# Shaping a nanobody against an archaeal PIN domain protein

The target is a PIN domain protein from Archaea, and the sequence may cover just one domain of it.

Target sequence: MPSGNTKFLLDTYAWIEYFRGSSKGEIVNDLIDSEIIYTSIISIAELSDKYYRENLSEEWQDRYRFIVSESYIIQLSMEIAQRSGTRKWKLREENEDIGLADAMIIETAIQKKLTLVSGDPHFENLDNLLFLK

The binder is a 118-residue nanobody, numbered sequentially along its chain rather than by an antibody scheme.

Starting design: EVQLQASGGGLVQPGGSLRLSCAASGITYIINIMSWYRQAPGKQREVVATINSKGRAKYQDSVEGRFTISRDMAKNTVYLQMNSLKPEDTAVYFCNARSYYGGFREYWGQGTQVTVSS

Computed backbone of the complex, before any changes:
Amino acid sequence: MPSGNTKFLLDTYAWIEYFRGSSKGEIVNDLIDSEIIYTSIISIAELSDKYYRENLSEEWQDRYRFIVSESYIIQLSMEIAQRSGTRKWKLREENEDIGLADAMIIETAIQKKLTLVSGDPHFENLDNLLFLK
Amino acid sequence: EVQLQASGGGLVQPGGSLRLSCAASGITYIINIMSWYRQAPGKQREVVATINSKGRAKYQDSVEGRFTISRDMAKNTVYLQMNSLKPEDTAVYFCNARSYYGGFREYWGQGTQVTVSS
């Protein structure tokens, strides 16, 4: 059971499930309602790319404003950036499909001591993860 | 059906106070953000204050320090405590509710008139 001191980093997957209204998104909704939530600047970029491709650019603006109002946005610092390549290749020792964006988000969670929230199967074995099933 | 019922408006002298309330009913999911807007004659509707589900409030510059937005999550009710009222606060006040889980939904209440004059 997470305590009132636990802080969460919602990844791109988590936000997609939230806006989709899925059962996994319901877990995310509960976290947003009761916990301290962070979002990586990388996820902002990925969501904007996704919703543009899906012809949801106007809806993305409302969703973007919501994300900024309900979470703390973490910038890509030099410390995170310069370690993310190494993070990627360490993670790929167990899963060849992990990309650089994933590694940057995971490195953010590690450096900021946040519990990552994701349902991406590639992340299932990560430490300090709230896995969305 | 979702309904927002606003109340608490009235006529008050400059320097006076009013407390607006807006109760939401018919809600089957969590309302993420509740807000108060106002519209003065001949002007566009403008946001006055917003409050999220964690109680974090934001205010228009012209009302900050005088108005306080608050929220009772158990009653799905939002309040606006308006102190040190000025004639320029005269407007119809509207409550607004937004939900983002599973798609964007927005609801408006009927307005309540606030008039500040001697």

The site is mostly helical. It includes the target's aromatic Tyr18, Phe19 and Phe66, a stretch from Gly21 to Glu35, and the acidic Asp62 and Glu70. All structures and binding outcomes here are computed, and none has been measured. Each trial modifies the current lead, the best design so far.

## 1. Y101R

If the binder carries Y101R, does predicted binding get stronger? No, it weakens sharply.

The binder's Tyr101, in CDR3, lies against the target's Tyr18, Gly21, Gly25, Glu26 and Asn29. It hydrogen-bonds to the backbones of Gly21, Ser22 and Glu26, and through its own backbone to Tyr18. Arginine yields no reliable pose. A flexible, charged chain probably fills this space poorly, even with Glu26 nearby.

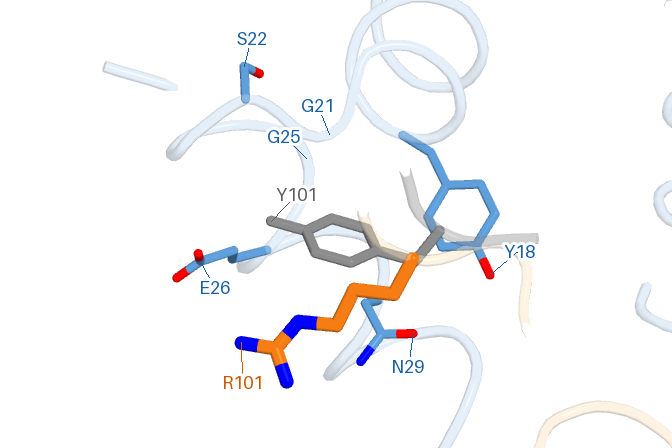
Y101R beside the target's Tyr18, Gly21 and Glu26, with the old side chain gray, the new one orange and target residues blue. Each close-up shows one of several predicted models, with close polar atoms joined by dashes; the text goes by what most predictions agree on, which may be fewer bonds.

## 2. Y101W

What happens to predicted binding in the Y101W variant? It goes down.

Tryptophan is aromatic too, but it is bulkier and lacks the hydroxyl. The complex cannot be modelled with confidence, so we can only infer that the larger ring fits badly along the target's Gly21 and Gly25.

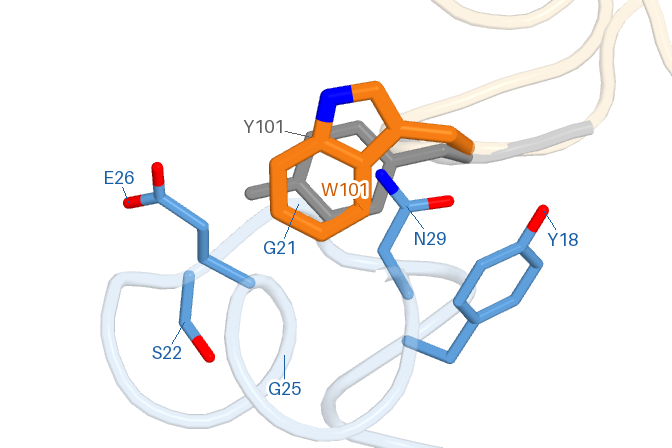
Y101W with the target's Tyr18, Gly21, Gly25 and Asn29.

## 3. G102R

Should we expect G102R to boost binding? No, expect a steep decline.

The binder's Gly102, also in CDR3, makes a backbone-to-backbone hydrogen bond with the target's Tyr18. Such a bond brings the two main chains close, which may leave no room for arginine. The variant has no dependable pose.

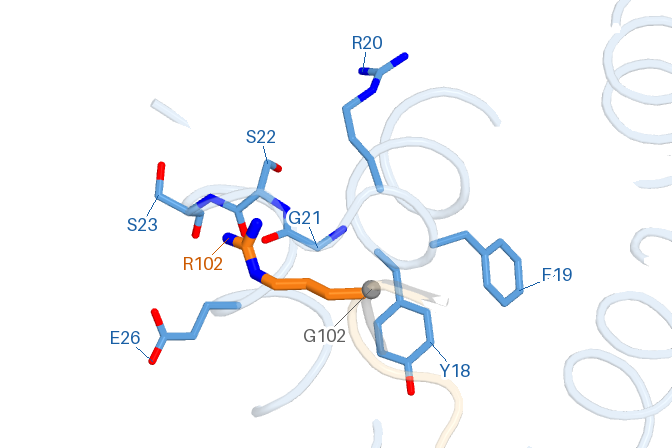
G102R laid onto the earlier design's pose, near the target's Tyr18, Phe19 and Arg20.

## 4. K54Y

With K54Y, does the modelled binding strengthen? No, it becomes much weaker.

The binder's Lys54, in CDR2, hydrogen-bonds to the backbone of the target's Glu35. With tyrosine, no convincing arrangement emerges. A rigid ring presumably cannot reach that backbone as lysine does, and it gives up a positive charge beside an acidic surface.

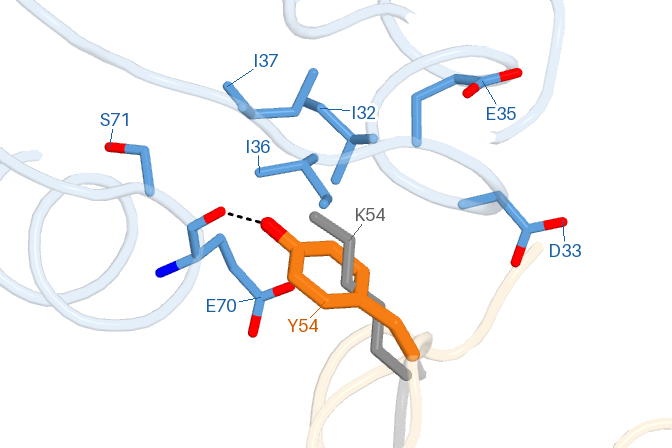
K54Y near the target's Asp33, Glu35 and Glu70.

## 5. G102Y

Where does G102Y take the computed binding? Far down.

A tyrosine might in principle stack with the target's Tyr18 or Phe19, but this variant cannot be placed reliably. The ring may crowd the spot where the binder's Gly102 meets the Tyr18 backbone.

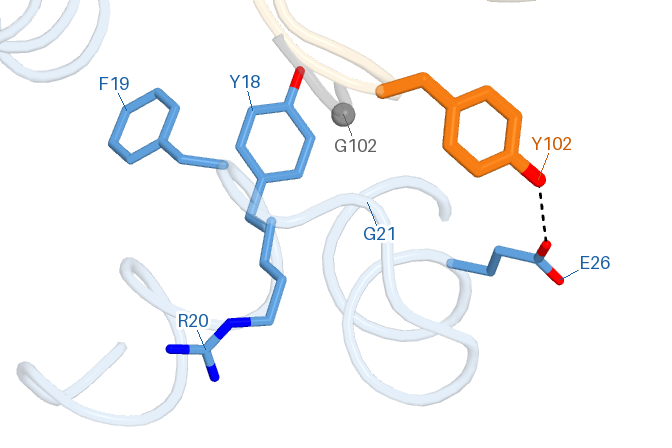
G102Y with the target's Tyr18, Phe19 and Gly21.

## 6. G102N

Is a boost predicted for G102N? No, a large drop is.

Asparagine is smaller and polar, and often substitutes for glycine in turns. Even so, the pose is uncertain, which suggests that a modest side chain is already too much for the backbone contact with the target's Tyr18.

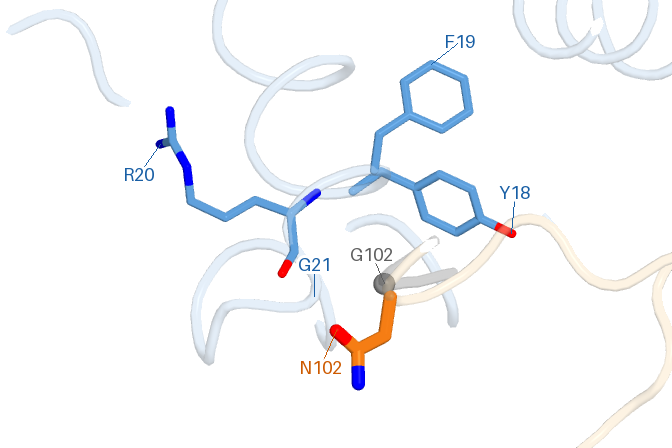
G102N alongside the target's Tyr18 through Gly21.

## 7. G102I

If the binder has G102I, is it predicted to hold more tightly? No, much more loosely.

Branched isoleucine restricts the backbone and again gives no trustworthy pose. Charged, aromatic, polar and aliphatic replacements all fare badly, so the bond to the target's Tyr18 probably depends on glycine's small size or flexibility.

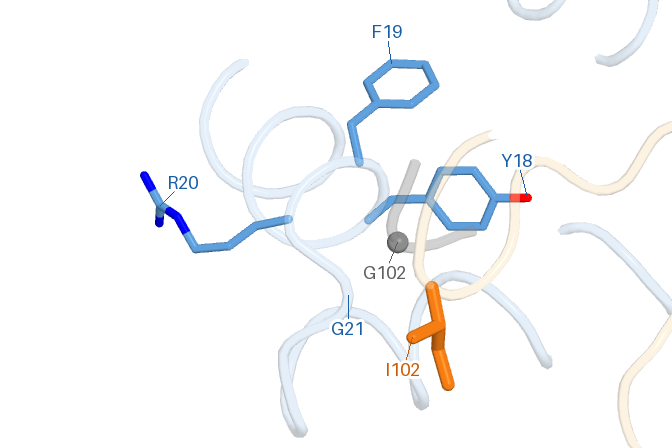
G102I overlaid on the earlier design's pose, by the target's Tyr18 through Gly21.

## 8. I30G

What does I30G do to predicted binding? It raises it, and this variant becomes the current lead.

The binder's Ile30, in CDR1, rests against the target's Asp33, whereas glycine makes no lasting contact. Meanwhile the binder's Tyr100 gains packing against the target's Tyr18. A hydrophobic side chain is a poor partner for a carboxylate, and removing it may let the loops settle better.

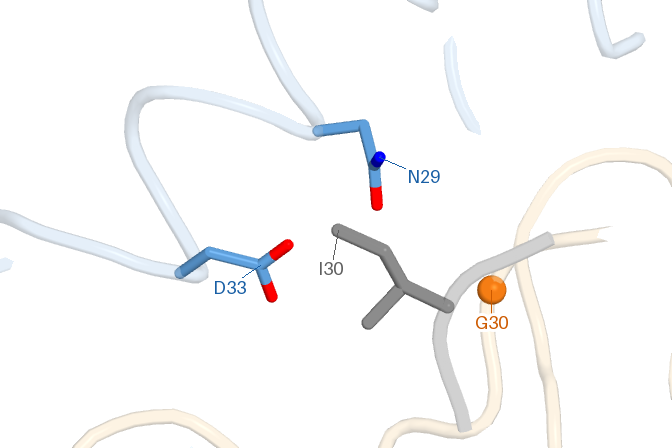
I30G near the target's Asn29 and Asp33.

## 9. S53R/K54H/G103M

Should we expect a gain in binding from S53R/K54H/G103M? No, expect a decline.

In CDR2, Ser53 only grazes the target's Asp33 in the current lead, while Arg53 packs against it and forms a salt bridge. His54 keeps lysine's hydrogen bond to the target's Ile32 backbone, trades the Glu35 backbone for that of Asp33, and touches Asp33 and Ser34.

In CDR3, Gly103 has a backbone-to-backbone hydrogen bond with the target's Phe19, which Met103 hardly reaches. The binder's Tyr100 also loses its packing on the target's Tyr18, and Tyr101 its backbone bond there. These losses plausibly outweigh the salt bridge, though no single change can be blamed.

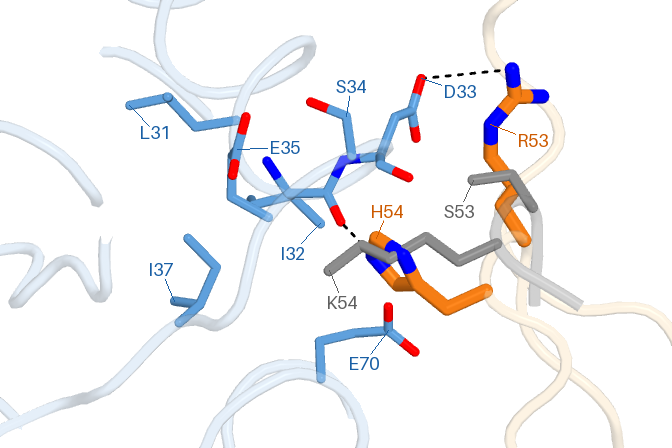
S53R and K54H with the target's Ile32, Asp33, Ser34 and Glu35.

## 10. N32D

Does a binder carrying N32D bind more strongly in the model? No, binding stays about the same.

The binder's Asn32, in CDR1, hydrogen-bonds to the target's Tyr18 and leans on Phe66. With aspartate the nanobody adopts a different pose, in which Asp32 forms a salt bridge with the target's Arg65 and packs against Val68. Similar outcomes can thus hide different interfaces. The current lead keeps asparagine.

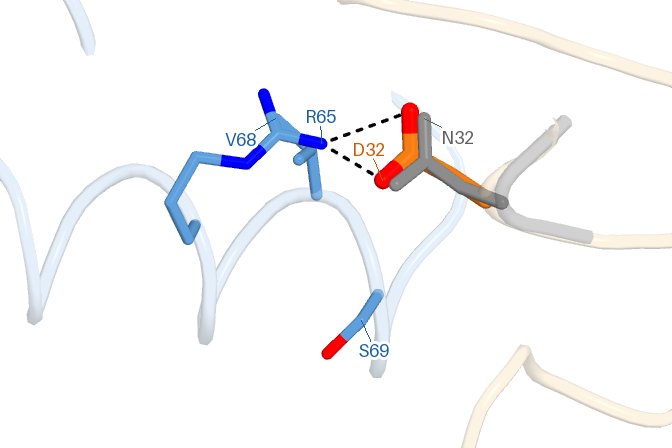
N32D, with the old binder laid onto the new pose, near the target's Arg65, Val68 and Ser69.

## 11. Y100R

How does predicted binding respond to Y100R? It falls steeply.

The binder's Tyr100, in CDR3, packs against the target's Tyr18 and Phe66. Arginine could in principle pair with nearby Asp62, but no credible pose results. This aromatic patch seems to prefer a ring to a charge.

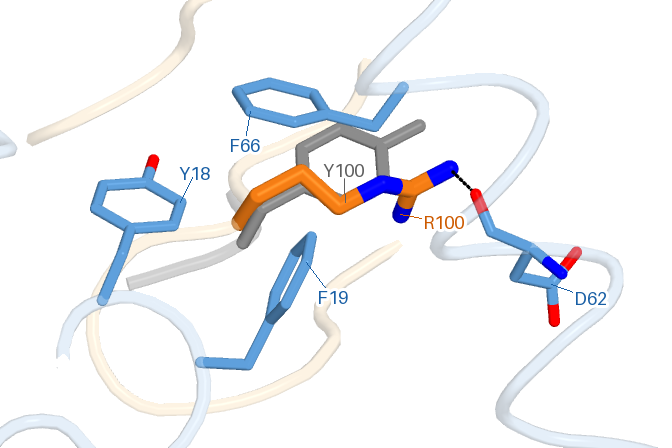
Y100R among the target's Tyr18, Phe19, Asp62 and Phe66.

## 12. F104K

Should we expect F104K to help binding? Yes, a boost is predicted, and the change joins I30G in the current lead.

The binder's Phe104, in CDR3, only brushes the target's Asp62. Lysine packs against that residue and forms a salt bridge with it. The gain likely comes from exchanging an underused ring for a complementary charge.

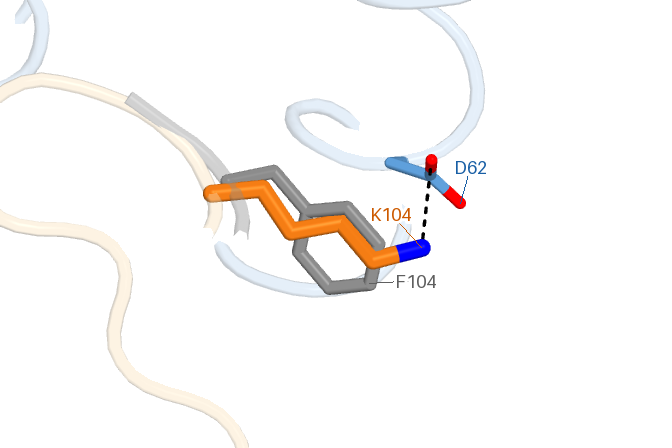
F104K beside the target's Asp62.

## 13. S53I

With S53I in the binder, does computed binding get stronger? No, it stays roughly level.

The binder's Ser53 makes only faint contact with the target's Asp33 and Glu70. Isoleucine packs against Asp33, but a nonpolar surface on a carboxylate apparently earns little. The change is not carried forward.

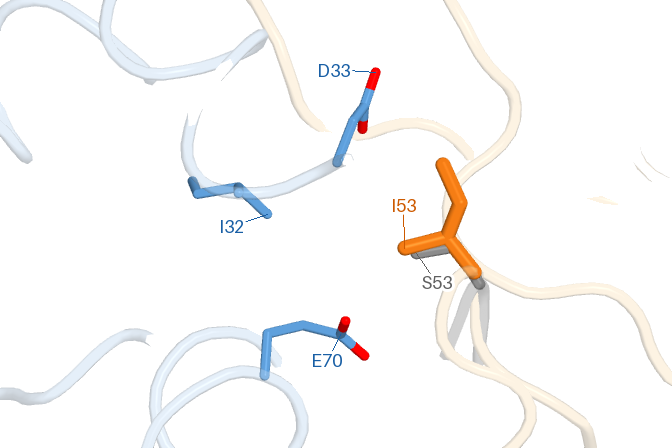
S53I near the target's Ile32, Asp33 and Glu70.

## 14. Y101Q

What becomes of predicted binding with Y101Q? It goes down.

The binder's Gln101 keeps the backbone hydrogen bond to the target's Tyr18 and still lies against Tyr18 and Asn29. It loses tyrosine's packing on Gly21, Gly25 and Glu26, along with the hydrogen bonds to the Gly21 and Ser22 backbones. A slender polar chain seems to cover this surface too thinly.

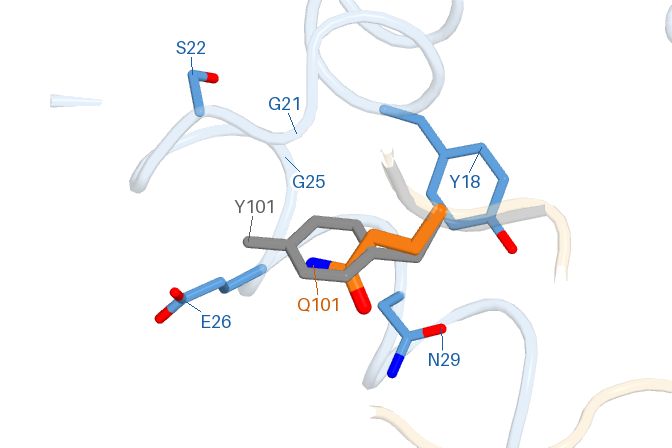
Y101Q with the target's Tyr18, Gly21, Glu26 and Asn29.

## 15. S53V/Y101L/E106D

Should we expect S53V/Y101L/E106D to boost binding? Yes, a boost is likely, and all three changes enter the current lead.

The binder's Val53 packs against the target's Asp33, which serine scarcely touches. Leu101 gives up the Gly25 contact and the hydrogen bonds to Gly21 and Ser22, but retains the backbone bond to Tyr18 and packing on Tyr18, Gly21, Glu26 and Asn29. CDR3 position 106 has no stable target contact as either glutamate or aspartate.

Elsewhere, the binder's Tyr29 in CDR1 gains hydrogen bonds to the target's Asp30 and the Glu26 backbone. Compact leucine may preserve the packing while making room for Tyr29, but the changes come together, so none can take the credit alone.

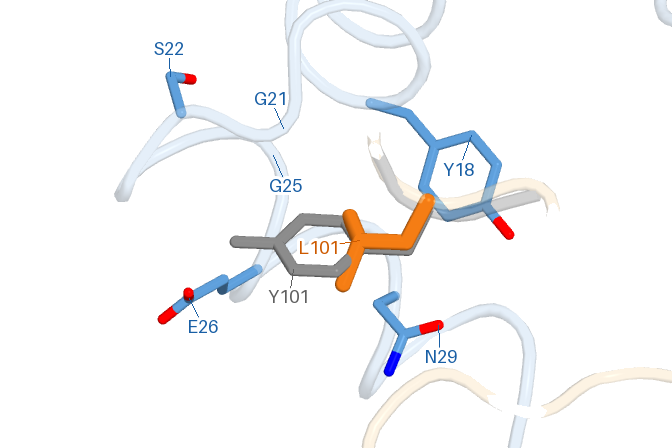
Y101L against the target's Tyr18, Gly21, Glu26 and Asn29.

## What this target wants from a binder

The best design overall carries I30G/S53V/Y101L/F104K/E106D. It is predicted to bind far better than the start, with moderate confidence in the modelled interface.

Final design: EVQLQASGGGLVQPGGSLRLSCAASGITYGINIMSWYRQAPGKQREVVATINVKGRAKYQDSVEGRFTISRDMAKNTVYLQMNSLKPEDTAVYFCNARSYLGGKRDYWGQGTQVTVSS

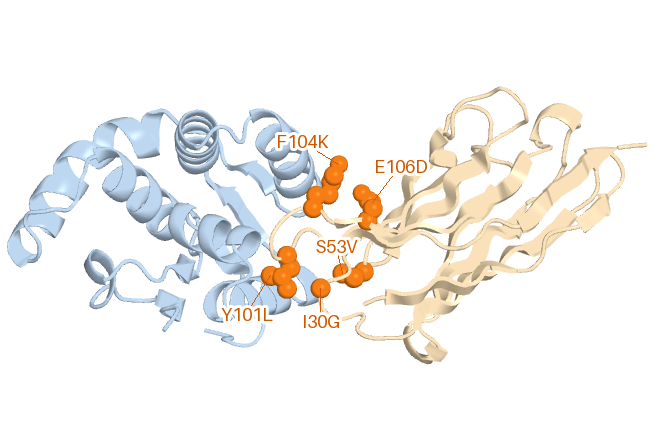
The whole final complex, with the target pale blue, the binder pale orange and side chains that differ from the start as orange spheres.

The predictions favor a CDR3 fitted closely around the target's Tyr18. The binder's position 100 suits an aromatic ring against Tyr18 and Phe66. Position 101 needs a side chain that packs from Tyr18 to Asn29: tyrosine, or leucine alongside its companion changes. Glycines at 102 and 103 bond to the Tyr18 and Phe19 backbones, with the evidence firmer for 102.

Around this core, the predictions favor polar partners for an acidic surface. The binder's Lys104 pairs with the target's Asp62, and Arg56 and Asn52 engage Glu70. Lys54 reaches the Ile32 and Glu35 backbones, Tyr29 bonds to Glu26, Asn29 and Asp30, and Asn32 bonds to Tyr18. Facing Asp33, glycine does better than isoleucine at binder position 30, while 53 tolerates a branched hydrophobic residue.

The predictions argue against side chains at binder position 102, arginine at 100, tyrosine at 54, and arginine, tryptophan or glutamine at 101. Added positive charge appears to pay where it reaches an acid without disturbing the contacts around the target's Tyr18.